# Fitting a nanobody to a Schistosoma Kunitz domain

A surface of short helices and loops poses a mixed chemical problem: a binder must cover greasy side chains while giving nearby charges and exposed backbone suitable partners. Here the target is a BPTI/Kunitz inhibitor domain-containing protein from Schistosoma, and the binder is a nanobody. Every structure and outcome below comes from computer prediction, with nothing measured in a laboratory.

Target sequence: MNIKTVFIFVLVVICQRIECGRRQPTPEEICSKPMREGHGSESIARFYYNSLENKCLPFTFRGRGGNKNRFRTEDECQRVCMSNENN

Starting nanobody: DVQLVESGGGLVQPGGSLRLSCAASGDISGLSSDGWYRQAPGKQRELVATIGYRGGTNYADSVKGRFTISRDNAKNTVYLQMNSLRPEDTAVYYCNALIYRENAGFESYWGQGTLVTVSS

This is the structural model for those sequences.
């Protein structure tokens, strides 16, 4: 077994050990999702990124379901989804 | 658990420069945005600069052209290069990280602050 093969094997073992199966979403993945109200009886103020307008807009989250394009404040939404921004 | 540690503050004369650093440690998987905020005595904390996951930056109008935010992903460290400093820049500077947490959404973490004093 040569050094390159051992190195690749070690990298694969390390990845399996550190739980590569639970990948954190990138902001690109989050910001591309549609707005989703979810379901339930809650009325929770939130913000989502609207890619057509390049803006963070308010919406009401119903408490369950939904997706990751959902922020507690407009500022958090802007920091994550709106970059170097000229619009 | 997440720790953010600022450094690089100090006393500097008007027109001078400082470079602030914020080193992040702990569980920072899900890091989505870093930012620098500042709070002058008797004033509300205000945004200075942010840098997003993709490297996009945003600056307060009062610092545009003078301050530059950057990040070294290998060191998990965000920087604020402050040039042409003015007495009005005197404040405690805080770094902030937005980190995505499954089932909790985005959480905000703060450093302890580093004092910048611009005075002759």
């Amino acid at each position: 077994m040569n050094i390159k093969t051992v190195f690749i094997f070690v990298l694969v073992v390390i990845c399996q050990r550190i739980e590569c199966g639970r990948r954190q979403p990138t902001p690109e993945e989050i910001c591309s999702k549609p707005m989703r109200e979810g379901h339930g009886s809650e009325s929770i103020a939130r913000f989502y990124y609207n890619s057509l307008e390049n803006k963070c807009l308010p919406f009401t989250f119903r408490g369950r379901g939904g997706n990751k394009n959902r922020f507690r404040t407009e500022d958090e939404c802007q920091r994550v989804c709106m970059s170097n921004e000229n619009n | 658990d997440v720790q953010l540690v600022e450094s690089g503050g100090g006393l500097v004369q008007p027109g001078g420069s400082l470079r602030l650093s914020c080193a992040a440690s702990g569980d920072i998987s899900g890091l989505s945005s870093d930012g620098w905020y500042r709070q002058a005595p008797g004033k509300q904390r205000e945004l200075v600069a942010t840098i997003g996951y993709r490297g996009g930056t945003n600056y307060a109008d009062s610092v545009k052209g003078r301050f530059t935010i950057s990040r070294d992903n290998a060191k998990n460290t965000v920087y604020l290069q402050m040039n042409s400093l003015r007495p009005e820049d005197t404040a405690v500077y805080y770094c902030n990280a937005l980190i995505y947490r499954e089932n909790a959404g985005f959480e905000s973490y703060w450093g302890q602050g580093t004092l910048v004093t611009v005075s002759s």

Residues are numbered sequentially along each chain, without an antibody numbering scheme. Swaps are always in the nanobody, whose binding loops are CDR1, CDR2 and CDR3. Each variant is built on the best design so far and compared with it.

## Variant 1

Problem: Ser33Thr and Gly35Lys alter CDR1, and Leu98Pro alters CDR3. Ser33 hydrogen-bonds to target Arg79, Gly35 grazes it, and Leu98 rests against it and Glu76. Is this variant predicted to be affinity-enhancing, affinity-reducing or neutral?

Solution: Affinity-reducing, by prediction. No reliable bound arrangement emerges. Lysine may repel Arg79 and proline may distort CDR3, but the swaps cannot be judged separately.

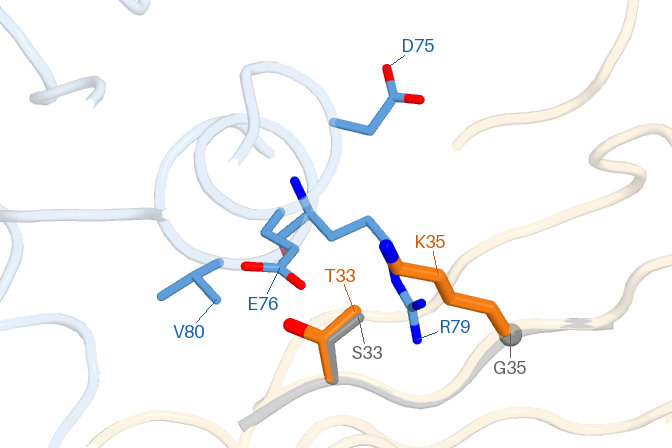
Ser33Thr and Gly35Lys overlaid on the earlier pose near target Asp75, Glu76, Arg79 and Val80, with old side chains gray, new ones orange and target residues blue. Dashes in these pictures mark polar contacts in a single prediction; the discussion ignores those that don't recur across predictions.

## Variant 2

Problem: Ser108Asp puts an acid in CDR3, where serine has no lasting target contact. Does the variant retain less predicted affinity?

Solution: No, it holds more. Asp108 forms a salt bridge with target Arg79, and this pairing of opposite charges probably explains the gain. CDR2 also picks up contacts with target Cys31, Cys81 and Met82. The swap is kept.

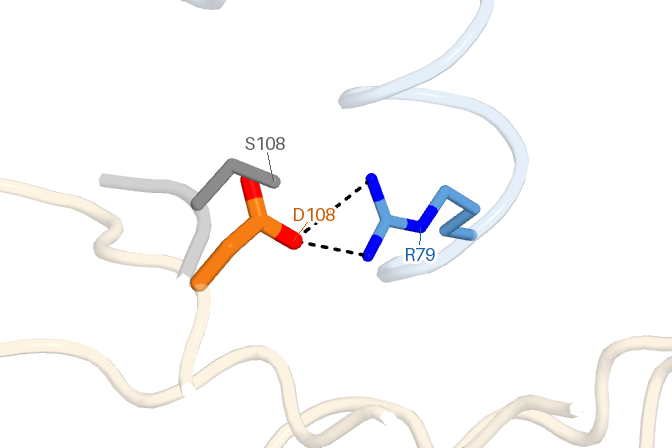
Ser108Asp beside target Arg79.

## Variant 3

Problem: Asp108Phe trades that partner of target Arg79 for an aromatic ring. Is the variant a stronger predicted binder?

Solution: No, weaker, and its placement on the target becomes uncertain. Phenylalanine cannot form the salt bridge and may be too bulky here. Asp108 stays.

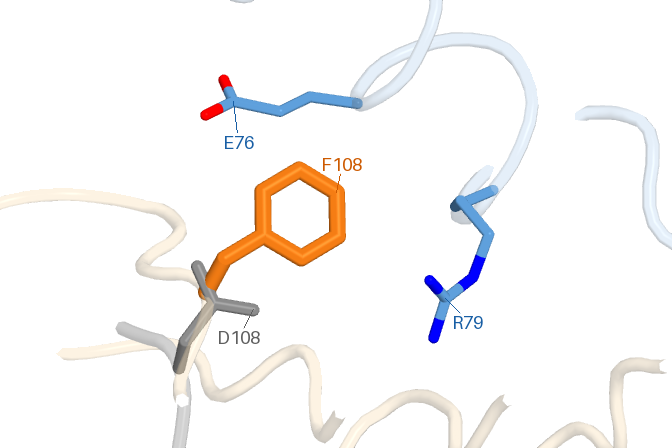
Asp108Phe with target Glu76 and Arg79.

## Variant 4

Problem: Gly56Asn adds a side chain in CDR2, where glycine hydrogen-bonds backbone to backbone with target Met82. How would you classify the predicted effect on affinity?

Solution: Affinity-reducing. Asn56 bonds to the Met82 backbone and touches target Ser83, but nanobody Arg54 loses its packing against target Cys31 and Cys81. Glycine may let this turn sit more snugly, and it remains.

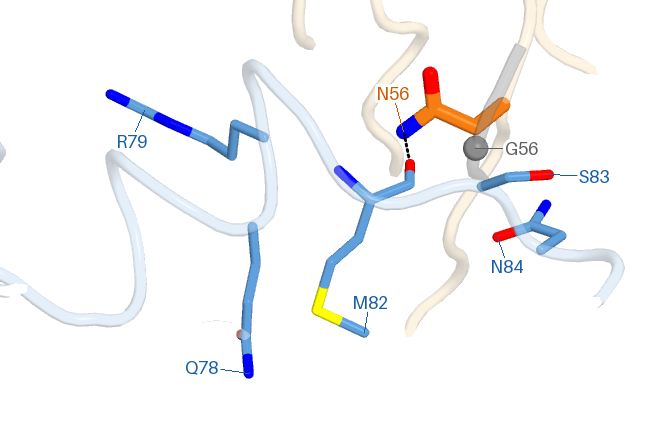
Gly56Asn near target Met82, Ser83 and Asn84.

## Variant 5

Problem: Gly30Gln lengthens a CDR1 residue that only brushes target Gln24. Is less affinity retained in the prediction?

Solution: Yes, less. Gln30 merely grazes target Pro25. Nanobody Tyr100 gains contact with Gln24, while Arg54 leaves target Cys31. The contacts explain little, though the loop may need glycine's flexibility.

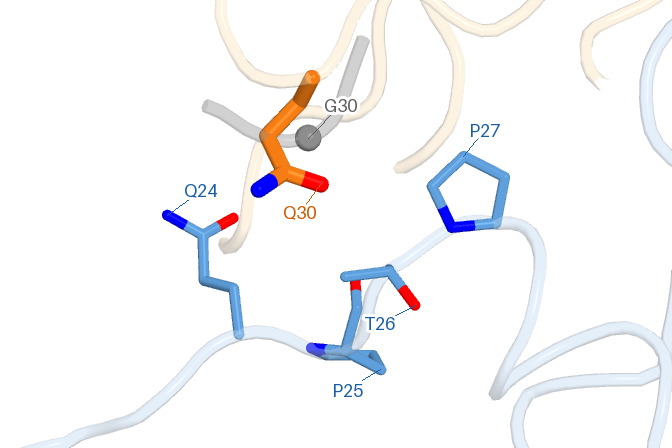
Gly30Gln beside target Gln24, Pro25, Thr26 and Pro27.

## Variant 6

Problem: Gly52Asn places an amide in CDR2, where glycine scarcely reaches target Arg79. Is this predicted to bind more strongly?

Solution: Yes, more strongly. Asn52 hydrogen-bonds to the backbone of target Arg79, Val80 and Met82 and nestles against Val80. Backbone carbonyls at a helix end often lack partners, and the amide probably supplies one. Nanobody Tyr53 gains packing on target Glu28 and Cys31, although Arg54 loses its salt bridge to Glu28. Asn52 is carried forward.

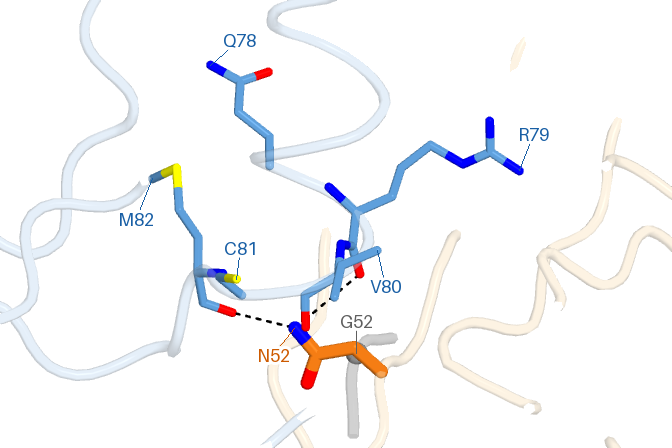
Gly52Asn with target Arg79, Val80, Cys81 and Met82.

## Variant 7

Problem: Leu31Arg alters CDR1, while Asn96Gln and Tyr100Trp alter CDR3. Leu31 skims target Pro27, Asn96 hydrogen-bonds to Arg79, and Tyr100 lies against Pro25, Ile30 and Lys68. Does predicted affinity rise, fall or hold?

Solution: It falls sharply. Arg31 and Trp100 keep their predecessors' contacts, but Gln96 loses the hydrogen bond, and nanobody Asn52 lets go of target Arg79 and Val80. The longer amide may upset this network, though no swap is tested alone.

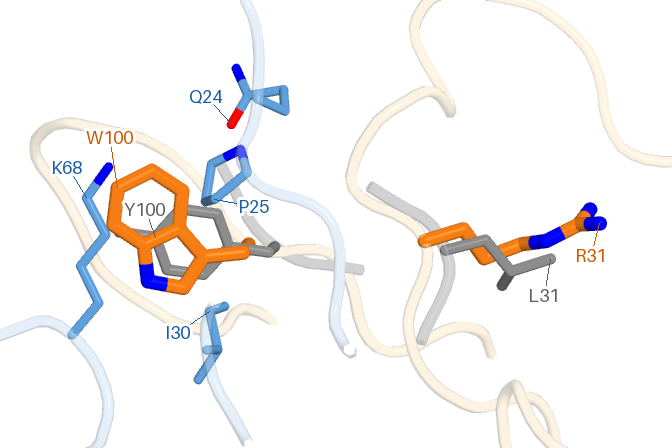
Tyr100Trp and Leu31Arg with target Gln24, Pro25, Ile30 and Lys68.

## Variant 8

Problem: Leu31Ala, Tyr53Trp and Asn103Asp change one residue in each CDR. Leu31 skims target Pro27, Tyr53 covers Pro27, Glu28 and Cys31, and Asn103 has no steady partner. Does the variant retain less predicted affinity?

Solution: Yes, it retains less. Trp53 bonds to the target Val80 backbone but leaves Cys31, and neighboring CDR2 residues lose contacts with target Ser83 and Asn84. Ala31 and Asp103 gain nothing. The larger ring may displace CDR2, but the blame could be shared.

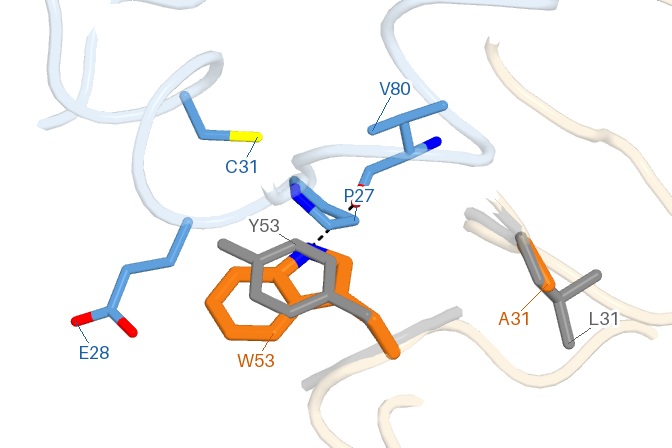
Tyr53Trp and Leu31Ala with target Pro27, Glu28, Cys31 and Val80.

## Variant 9

Problem: Asn52Gln and Thr57Asp alter CDR2, and Asn96Trp alters CDR3. Asn52 holds the target backbone around Val80, Thr57 hydrogen-bonds to Asn84, and Asn96 to Arg79. Is this a stronger predicted binder?

Solution: No, far weaker, with no dependable model of the complex. Hydrogen bonds demand precise reach, so resizing or charging these partners plausibly disrupts them. Which swap matters most is unknown.

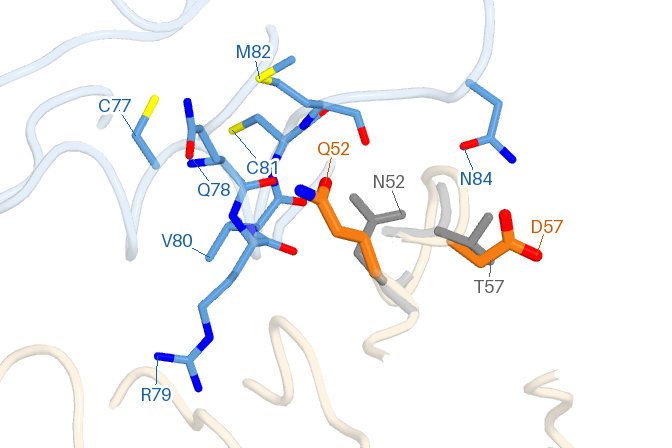
Asn52Gln and Thr57Asp overlaid on the earlier pose near target Arg79, Val80, Met82 and Asn84.

## Variant 10

Problem: Ser29Asn and Ser32Phe alter CDR1, and Gly55Asn alters CDR2. Ser29 grazes target Gln24, Ser32 sits against Pro27 and Val80, and the Gly55 backbone bonds to Asn84. Is the predicted effect enhancing, reducing or neutral?

Solution: About neutral. Phe32 spreads onto target Pro25, Thr26 and Ile30, Asn55 still bonds to Asn84, and Asn29 stays peripheral. However, nanobody Asn52 loses its hold on Val80, so gains and losses may cancel. None of these swaps is kept.

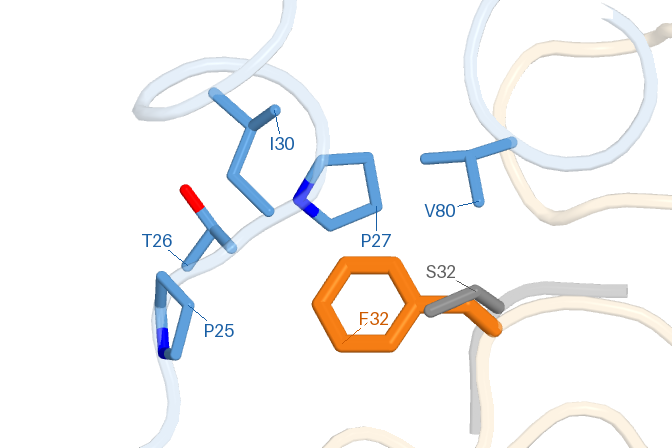
Ser32Phe with target Pro25, Thr26, Pro27, Ile30 and Val80.

## Variant 11

Problem: Asn58Arg alters CDR2, while Tyr100Phe and Glu102Leu alter CDR3. Asn58 has no steady partner, Tyr100 lies against target Pro25, Ile30 and Lys68, and Glu102 now barely reaches Arg22. Is less affinity retained in the prediction?

Solution: No, it holds more. Arg58 forms a salt bridge with target Asp75 and leans on Gln78. Phe100 keeps the ring's packing and adds a backbone hydrogen bond to Gln24, while Leu102 lies along Arg23 and Gln24. Charge pairing and nonpolar packing could both help, and all three swaps go forward together.

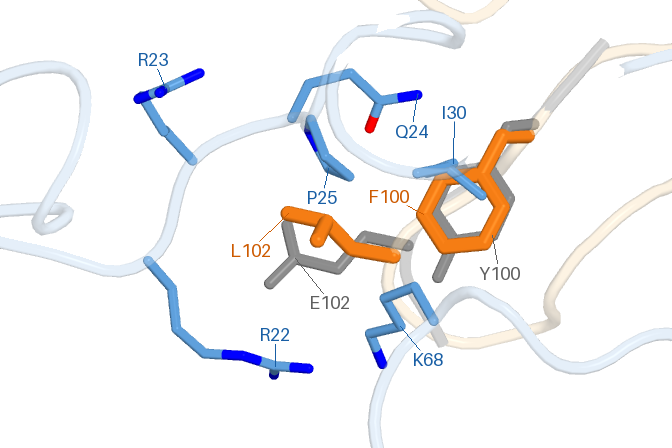
Tyr100Phe and Glu102Leu with target Arg23, Gln24, Pro25, Ile30 and Lys68.

## Variant 12

Problem: Asn52Asp turns an amide into an acid where CDR2 hydrogen-bonds to the backbone of target Arg79, Val80 and Met82. Is the variant predicted to bind more strongly?

Solution: No, far more weakly. Asp52 only brushes that stretch, and nanobody Arg54 loses its hydrogen bond to target Tyr49. Aspartate has nearly asparagine's shape, but its charged side chain cannot donate hydrogen bonds and probably repels the carbonyl oxygens.

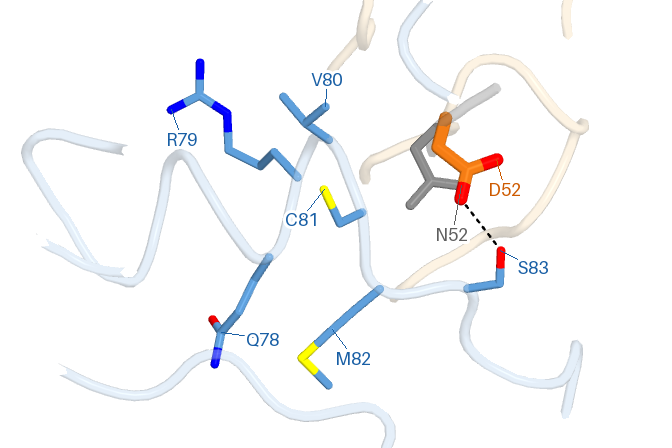
Asn52Asp with target Arg79, Val80, Met82 and Ser83.

## Variant 13

Problem: Ser29Lys adds positive charge in CDR1, where serine grazes target Gln24. How would you classify the predicted effect?

Solution: Roughly neutral. Lys29 also just grazes Gln24, and nanobody Phe106 loses a backbone bond to target Arg72 at no evident cost. Position 29 probably faces mostly solvent. Serine stays.

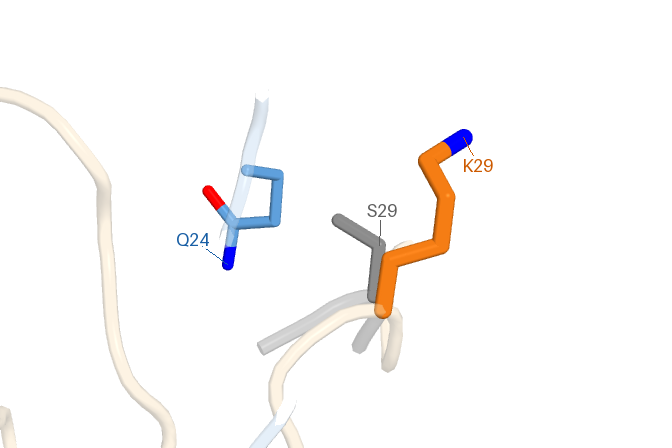
Ser29Lys beside target Gln24.

## Variant 14

Problem: Ser32Trp enlarges the CDR1 residue that sits against target Pro27 and Val80. Does the variant retain less predicted affinity?

Solution: Yes, much less. Trp32 also reaches target Gln24, Pro25 and Ile30 and bonds to the Val80 backbone, but the nanobody shifts. Its Ser33 and Asn52 lose their bonds to the target Arg79 backbone. Phenylalanine was tolerated alongside other swaps, so tryptophan may simply exceed the available room.

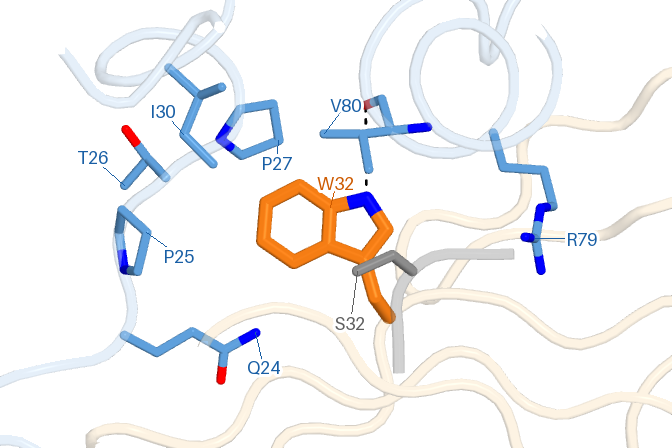
Ser32Trp with target Pro25, Pro27, Ile30, Arg79 and Val80.

## Variant 15

Problem: Phe100Leu, Arg101Lys and Leu102Ile reshape CDR3. Phe100 covers target Pro25, Ile30 and Lys68 and bonds to Gln24, Arg101 skims Gln24, and Leu102 lies along Arg23 and Gln24. Is this a stronger predicted binder?

Solution: No, weaker. All three new residues still meet Gln24, but Leu100 leaves Pro25, Ile30 and Lys68, and Ile102 leaves Arg23. Losing the ring's broad face is a plausible cause, although it is not isolated.

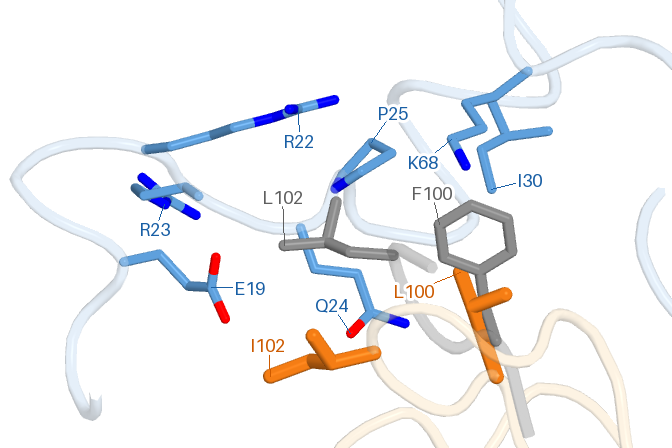
Phe100Leu and Leu102Ile with target Arg23, Gln24, Pro25, Ile30 and Lys68.

## Variant 16

Problem: Gly30Thr alters CDR1, while Phe100Trp and Leu102Lys alter CDR3. Gly30 brushes target Gln24, Phe100 bonds to it and covers Pro25, Ile30 and Lys68, and Leu102 lies along Arg23 and Gln24. Does predicted affinity rise, fall or hold?

Solution: It falls. Thr30 and Trp100 press against Gln24, but Trp100 loses Ile30 and the backbone bond, and Lys102 hardly touches the target. Lysine may be unwelcome beside target Arg22 and Arg23, though any of the swaps could contribute.

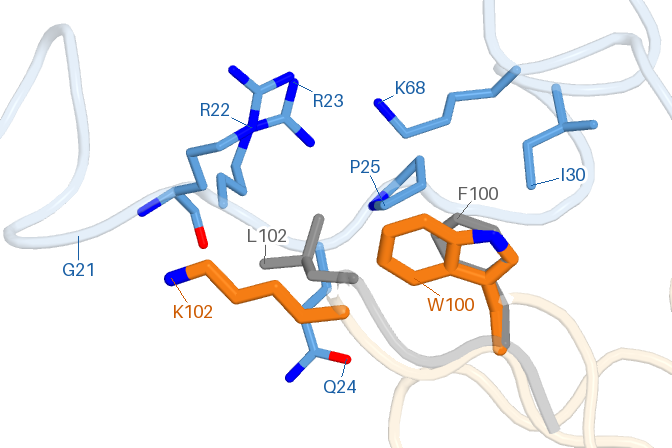
Phe100Trp and Leu102Lys with target Arg22, Arg23, Gln24, Pro25, Ile30 and Lys68.

## Variant 17

Problem: Gly30Pro stiffens CDR1 where glycine brushes target Gln24. Is less affinity retained in the prediction?

Solution: Yes, less. Pro30 presses on Gln24, and nanobody Phe100 loses its backbone bond to that residue. With glutamine and threonine also appearing in poorer variants, this position seems to need glycine's smallness or flexibility.

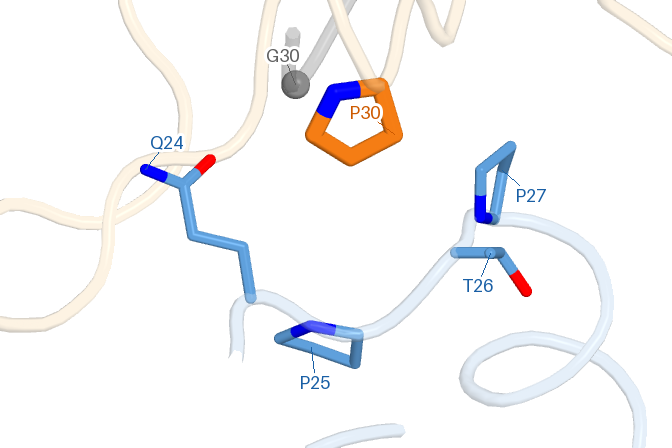
Gly30Pro beside target Gln24, Pro25, Thr26 and Pro27.

## Variant 18

Problem: Leu98Ile moves a side-chain branch in CDR3, where leucine rests against target Arg79 and Val80. Is the variant predicted to bind more strongly?

Solution: No, far more weakly. Ile98 touches the same residues, and nanobody Arg58 loses its packing on target Gln78. These contacts do not explain so large a drop, though branching nearer the backbone may fit poorly.

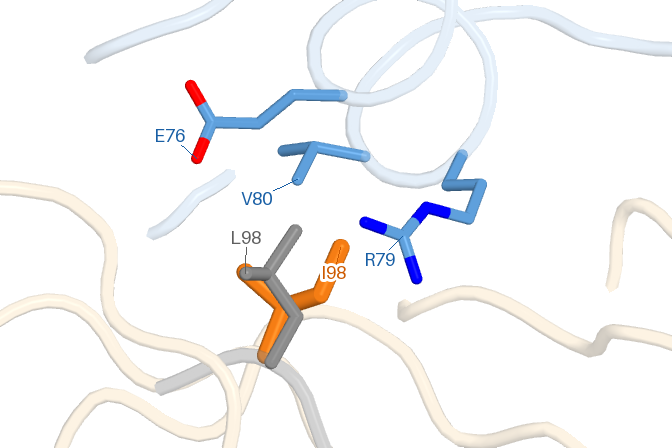
Leu98Ile with target Glu76, Arg79 and Val80.

## What this target wants

The best design overall is variant 11, carrying Gly52Asn, Asn58Arg, Tyr100Phe, Glu102Leu and Ser108Asp. It is predicted to bind far better than the starting nanobody, with a confidently modelled interface.

Final nanobody: DVQLVESGGGLVQPGGSLRLSCAASGDISGLSSDGWYRQAPGKQRELVATINYRGGTRYADSVKGRFTISRDNAKNTVYLQMNSLRPEDTAVYYCNALIFRLNAGFEDYWGQGTLVTVSS

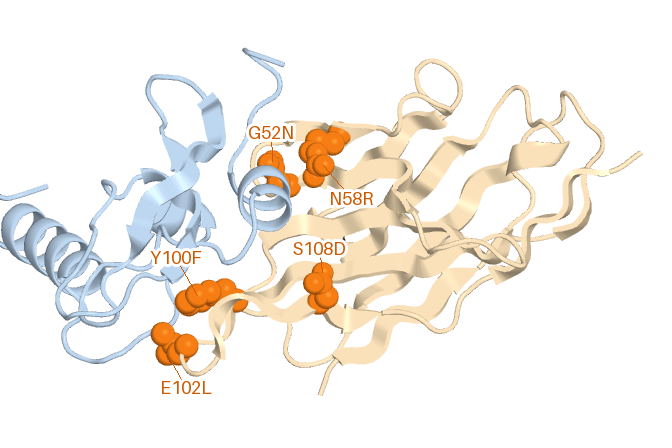
The final complex, with the target pale blue, the nanobody pale orange and side chains that differ from the start as orange spheres.

The predictions favor surrounding target Arg79 with an acid at nanobody position 108, small hydrogen-bonding residues at 33 and 96, and leucine at 98. They also favor asparagine at 52, whose short, neutral amide meets the exposed target backbone around Val80. Nearby, nanobody Gly55 and Thr57 bond to target Asn84, and Arg58 pairs with target Asp75.

On the less polar surface, the favored design sets Tyr53 against target Pro27 and Cys31, Phe100 against Pro25 and Ile30, and Phe106 against Ile30, Phe71 and Val80. Its Leu102 lies along target Arg23 and Gln24. The benefits at positions 58, 100 and 102 are established in the predictions only as a group.

The predictions argue against replacing nanobody Gly30 or Gly56, and against tryptophan at 32, aspartate at 52, isoleucine at 98 and phenylalanine at 108. Overall, they favor close-fitting side chains that preserve the network around target Arg79 and Val80 over bulky ones that merely touch more surface.